Student: The target is a DUF4166 domain-containing protein from Agreia: MSGARRSVYRVLLGDQADRLQPQLSDYVDGAVRGEAGIGRGVYEFAGPTRAWLAPLFALIVRANALFGERGENVGLTVVNVPHADGRGRVCLSSTRSFAFPGVTRAMEDTMLAGRDGLLHDFLGRRRFLEVSLRLGVSSEGWLRMRSVGTWLWLGRLRVPVPRIFSARVDLTERWDSTTASQKVEVTLTHPVLGRVFEYRGSFTYEPRGGPIDAVDTAAIDRRF

The starting minibinder is: SMKLAREFVKWLYRVLVAAADVDEDPERARKFKKKLQKVLDKNGDFTPEVFEELLSLMKEYIAQ

This is the structural model for those sequences.
Amino acid sequence: MSGARRSVYRVLLGDQADRLQPQLSDYVDGAVRGEAGIGRGVYEFAGPTRAWLAPLFALIVRANALFGERGENVGLTVVNVPHADGRGRVCLSSTRSFAFPGVTRAMEDTMLAGRDGLLHDFLGRRRFLEVSLRLGVSSEGWLRMRSVGTWLWLGRLRVPVPRIFSARVDLTERWDSTTASQKVEVTLTHPVLGRVFEYRGSFTYEPRGGPIDAVDTAAIDRRF
Amino acid sequence: SMKLAREFVKWLYRVLVAAADVDEDPERARKFKKKLQKVLDKNGDFTPEVFEELLSLMKEYIAQ
Repeated sequence: MSGARRSVYRVLLGDQADRLQPQLSDYVDGAVRGEAGIGRGVYEFAGPTRAWLAPLFALIVRANALFGERGENVGLTVVNVPHADGRGRVCLSSTRSFAFPGVTRAMEDTMLAGRDGLLHDFLGRRRFLEVSLRLGVSSEGWLRMRSVGTWLWLGRLRVPVPRIFSARVDLTERWDSTTASQKVEVTLTHPVLGRVFEYRGSFTYEPRGGPIDAVDTAAIDRRF
Repeated sequence: SMKLAREFVKWLYRVLVAAADVDEDPERARKFKKKLQKVLDKNGDFTPEVFEELLSLMKEYIAQ
């Protein structure tokens, strides 16, 4: 019982989690203690949606701990580490790798299951950017997330990012029986510029991918 | 647009100054504000070059 309750997804979804496609269970409940979950596959596309956005996007994306490279058929690796923080709160730390020709980019984050019912996703190596997300399950049984706000953390100071300087995040995880693989799609939508960044990929997931080192939670322990 | 980008860099600058103003370490705050001011003195406006310098200073500051 306790292992399943320690998943950030299960804690936040509650009874909705019972409606998820059963093939997502390894990802959602996966390696709950002591082992990493590992996904491997391909992003059919990753990066800014239009080439001319790259210079403007570098400004905004670097602030959001993203990347400016764009490409098709980019190598996908994700490493998920379920853990608690220094206060015993339920967390999931992840590294998502994007293997572009000539350079690999990584996105690092720590997700915290908030007492407010939201997923607080802290991005970057210093965890300086926060996206708060509402979780749900679609009628098809897909895992969905939608951002409700963005904040910048400067030490203990939490500063709301105005909507005009941020993007709405929409994320979907689903199982595709045709390819026998998990599909991820993330889109970032700016209120004026429209869709500015996306990645979508297919991967297989191993929930018992081996032992891990303890995760340093110092950046987030005193938050909230 | 270039107007939007300039406003974003200006907002970031003001936020970093505000963070320094509430920093409990007055010497760290003073040094940080000096570095922020020096960036503007060199450039004169809120350009992409200023953004890159502010981002670098922000990352340095939060690493302390």

Tutor: All structures and binding effects discussed here are computed, not measured.

Student: What does L12I+P48V do to the binder?

Tutor: It is expected to reduce affinity greatly. Position 12 still grazes target L152, and valine rests on target L59 as proline does, so the contacts don't explain the drop. The start remains the parent sequence, on which designs are built.

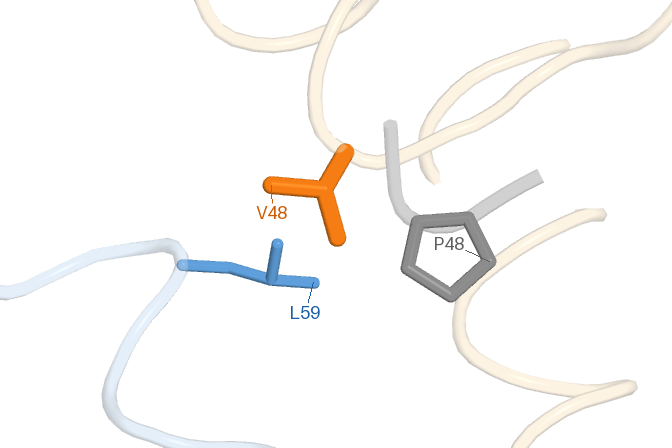
P48V beside target L59, with the old side chain gray, the new one orange and target residues blue. Only one of the repeated predictions is pictured each time, with dashes for its possible hydrogen bonds; some don't hold up in repeat predictions, and the text doesn't count them.

Student: What about M58Q+I62L?

Tutor: Predicted affinity decreases sharply. M58 lies against target F128, L152 and L154, whereas glutamine keeps only L154. Position 62 trades target R126 and L154 for G155. A polar amide probably suits this greasy patch poorly, though either mutation could be responsible.

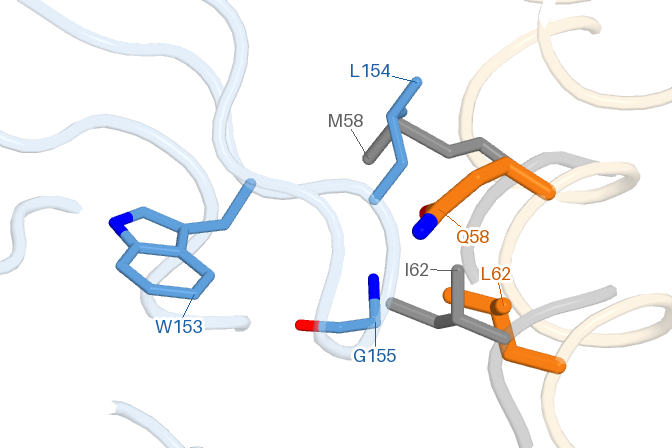
M58Q+I62L near target W153, L154 and G155, with the old binder overlaid on the new pose.

Student: And E53K+I62V?

Tutor: That design comes out far behind, with no reliable placement on the target. In the parent sequence, E53 makes no lasting contact, while I62 meets target R126 and L154. The shorter valine may cover them less well.

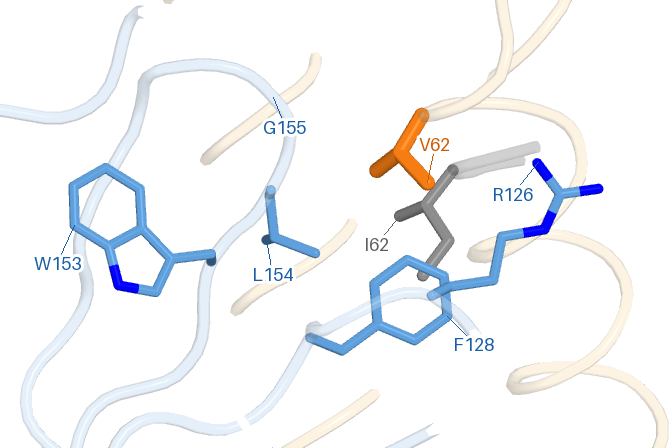
I62V with target R126, F128 and L154.

Student: How does W11M+A19Y fare?

Tutor: It is much less likely to bind, by the model, and its position is uncertain. W11 ordinarily spreads over target V161, P162 and F165, and A19 sits against target L154. Methionine lacks that broad ring, and tyrosine may crowd a space suited to alanine.

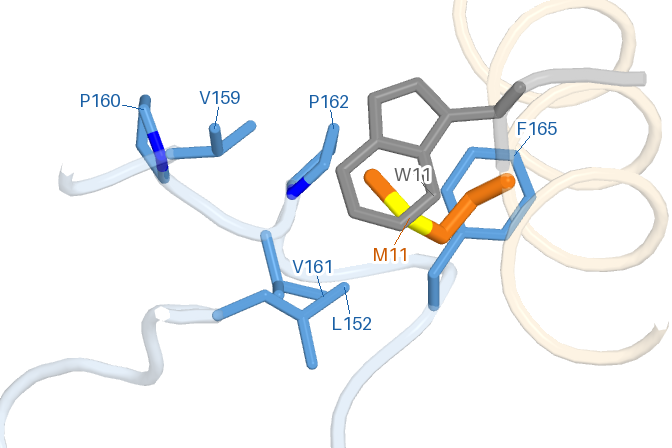
W11M with target V161, P162 and F165.

Student: What happens with L55R+I62V?

Tutor: The pair is predicted to impair binding severely, leaving no convincing complex. L55 brushes target R62, so arginine could bring like charges together. Valine again shortens the side chain facing target R126 and L154, but its own effect isn't isolated.

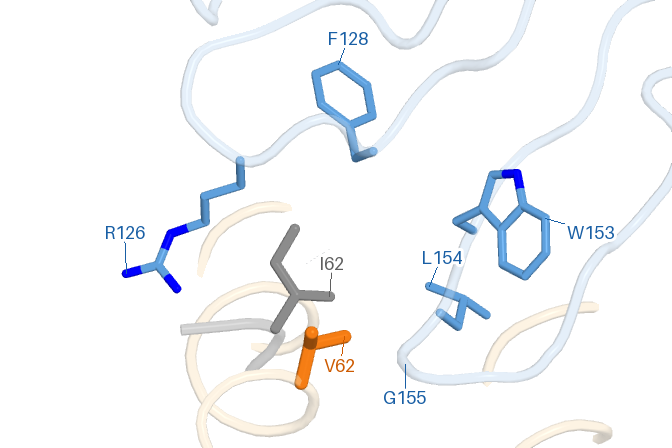
I62V near target R126, F128 and L154.

Student: And L16I+F51I?

Tutor: Predicted affinity decreases. Position 16 keeps target L154, but position 51 loses target L59. The binder shifts: its E24 pairs with target R156 and R222, while its E52 loses a salt bridge to target R62 and its M58 leaves target F128 and L152. The F51 ring may help seat the third helix.

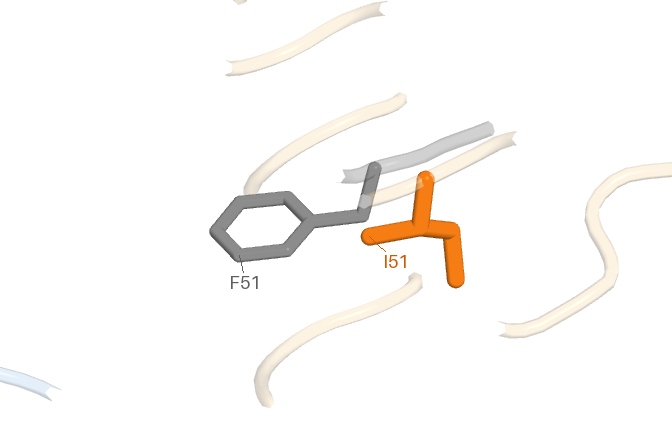
F51I, with the old binder overlaid on the new pose and no target residue near enough to draw.

Student: What does E7G+K59F do?

Tutor: It is expected to enhance affinity. K59 has no steady partner, whereas phenylalanine nestles among target A63, R125, R126 and F128. Glycine gives up most of E7's contact with target F165. The new ring plausibly drives the gain, since arginines offer packing surface as well as charge, but neither mutation appears alone. This becomes the parent sequence.

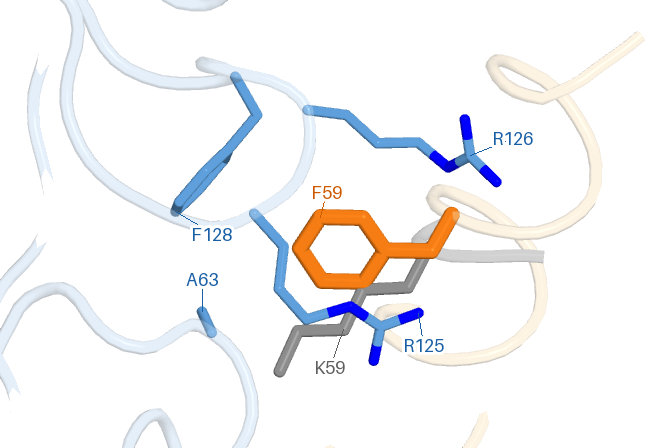
K59F among target A63, R125, R126 and F128.

Student: How about L12N+M58Y?

Tutor: It comes out far behind in the prediction. Asparagine loses the light touch on target L152. Tyrosine keeps target F128 and L154 and hydrogen-bonds to the backbone of target W153, but binder I62 loses target L154. Extra bulk at 58 or polarity at 12 may outweigh that bond.

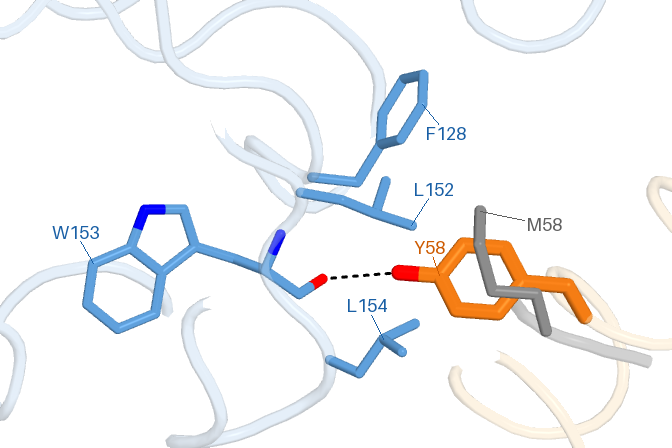
M58Y with target F128, L152, W153 and L154.

Student: And E52D+F59W?

Tutor: This design is less likely to bind, by the model. Position 52 exchanges packing on target L59 for a salt bridge and backbone hydrogen bond with target R62. Tryptophan reaches target A63, R125 and R126 but misses F128, so the larger ring may fit less well.

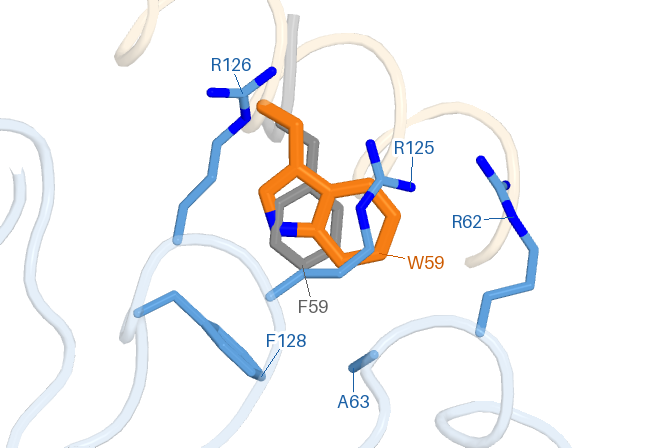
F59W with target A63, R125, R126 and F128.

Student: What comes of L4F+W11V?

Tutor: Predicted affinity falls steeply. Position 4 loses target I164 and F165, and position 11 loses target L152, V161, P162 and F165. The binder moves, and its P48 and F51 leave target L59. This suggests that L4 and W11 together anchor the first helix.

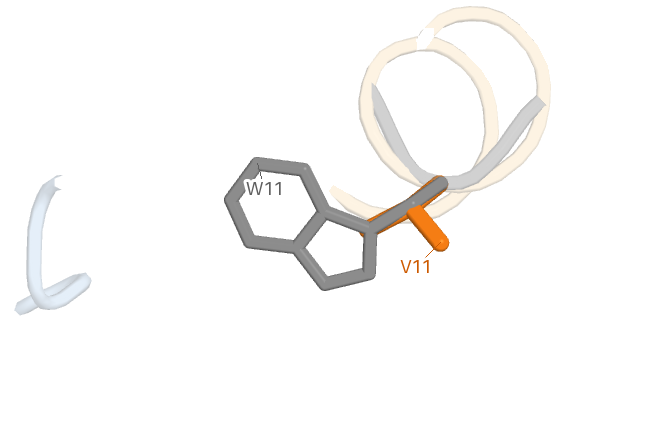
W11V, with the old binder overlaid on the new pose and no target residue close enough to show.

Student: What about L12F+E24W?

Tutor: It is predicted to impair binding. Phenylalanine presses more fully on target L152, but binder W11 loses that residue and binder L4 loses target I164. Loop position 24 stays unengaged. The added ring may simply displace a neighbor.

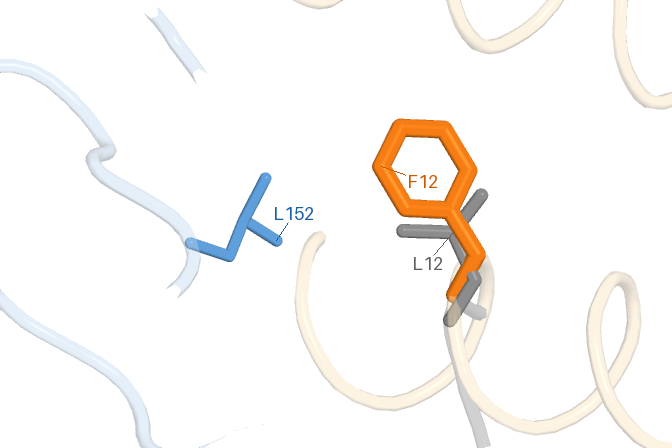
L12F beside target L152.

Student: And E24D+L55D?

Tutor: Expected affinity is much lower. Position 24 still has no partner. L55 skims target L59 and I60, while aspartate meets L59 and forms a salt bridge with target R62. However, binder P48, F51 and F59 lose target L59, I60 and R125, respectively. A charge here may disturb the surrounding hydrophobic packing.

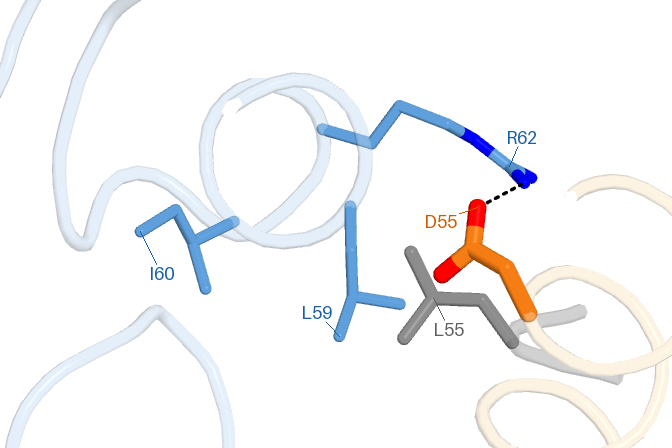
L55D with target L59, I60 and R62.

Student: How does F8M+M58F do?

Tutor: It is far less likely to bind, by the model. In the parent sequence, F8 lies on target F165, and M58 on target F128 and L154. Both fits could suffer, but there is no trustworthy bound arrangement to show how.

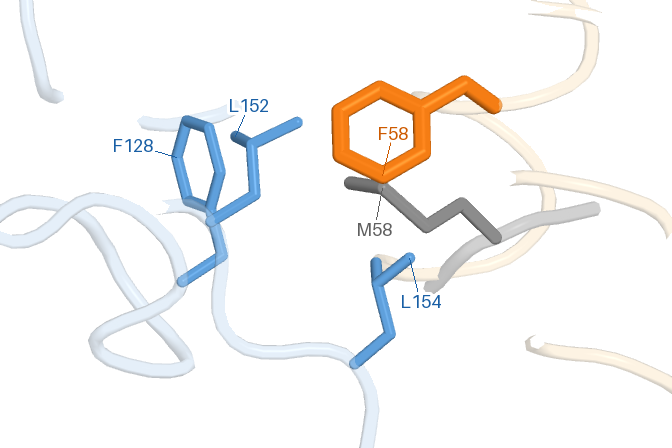
M58F with target F128, L152 and L154.

Student: What does E24P+S56D do?

Tutor: Predicted affinity increases. Serine's hydrogen bond to target R62 becomes a salt bridge, a natural pairing for that positive side chain. Position 24 has no stable contact before or after, though proline might stiffen its loop. Either could contribute, and both enter the parent sequence.

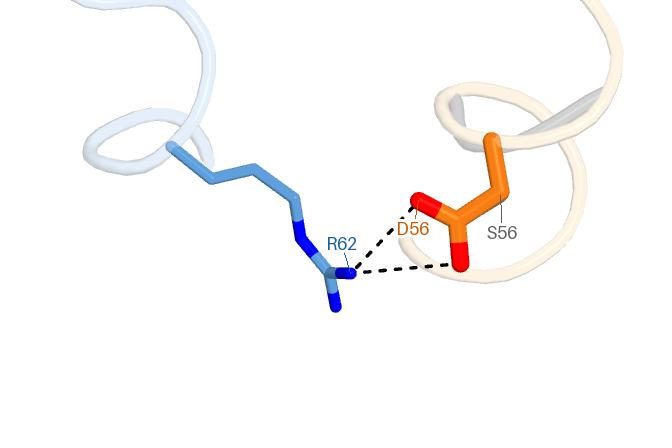
S56D beside target R62.

Student: And D56S+F59L?

Tutor: It comes out behind in the prediction. The salt bridge to target R62 fades to a glancing contact. Leucine keeps only target R126, where phenylalanine also covers target A63, R125 and F128. Both the charge and the ring may matter.

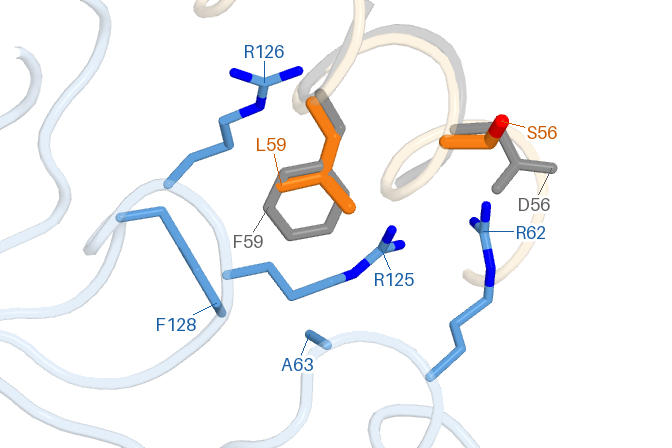
D56S+F59L with target R62, A63, R125, R126 and F128.

Student: What about M58F+A63D?

Tutor: This is expected to reduce affinity. Aspartate forms salt bridges with target R125 and R126, where alanine only grazes R126. Phenylalanine adds target L152 to methionine's partners, F128 and L154. Yet binder L16 loses target L154, perhaps crowded out by the ring.

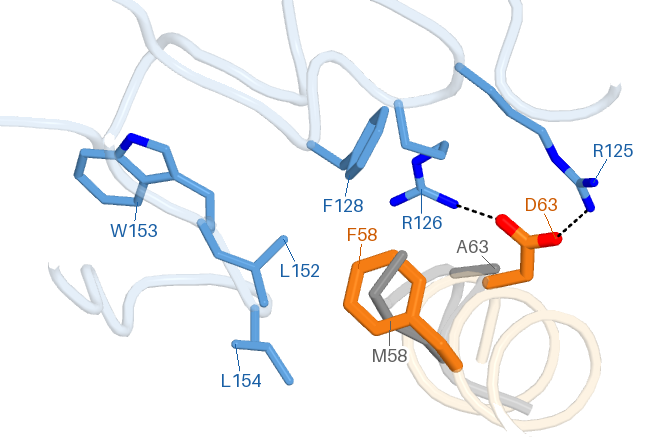
M58F+A63D with target R125, R126, F128, L152 and L154.

Student: And D21Q+M58F?

Tutor: Predicted affinity decreases. Neither residue at 21 holds the target. Phenylalanine again gains target L152 while binder L16 loses target L154. The repetition suggests that flexible methionine shares this patch better, although M58F never appears alone.

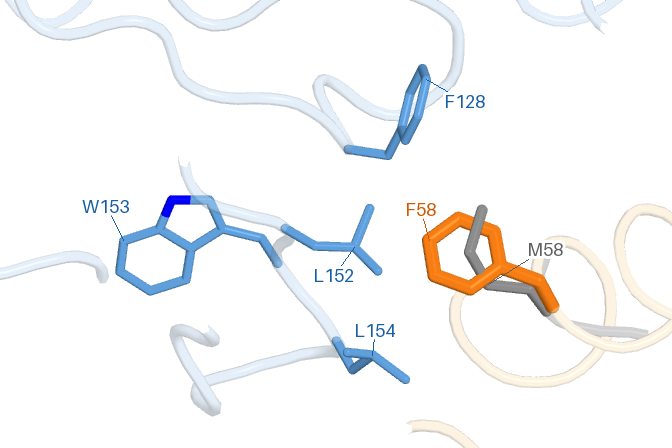
M58F with target F128, L152, W153 and L154.

Student: Which design is best overall?

Tutor: The one carrying E7G+E24P+S56D+K59F, which comes out far ahead of the start, with a confidently predicted interface: SMKLARGFVKWLYRVLVAAADVDPDPERARKFKKKLQKVLDKNGDFTPEVFEELLDLMFEYIAQ

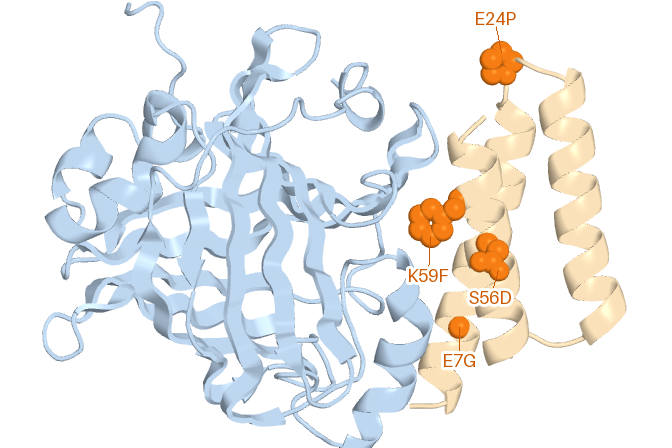
The final complex, with the target pale blue, the binder pale orange and side chains that differ from the start as orange spheres.

Student: What does this target want from a binder?

Tutor: The predictions favor a hydrophobic face built from two helices. On the first, L4, F8 and the broad ring of W11 gather around target F165, V15 meets target V159, and L16 and small A19 share target L154. On the third, P48, F51 and L55 cover target L59 and I60. Flexible M58 and branched I62 meet target L154, and a phenyl ring at 59 fits among target A63, R125, R126 and F128. Acidic side chains at 52 and 56 complement target R62.

Because the mutations come in pairs, individual warnings are tentative. The predictions disfavor shrinking the aromatics at 8, 11, 51 and 59, enlarging the ring at 59, placing charge at 55, making 58 polar or aromatic, and replacing I62 even with its close relatives. They also disfavor new salt bridges or hydrogen bonds that come at the cost of existing packing.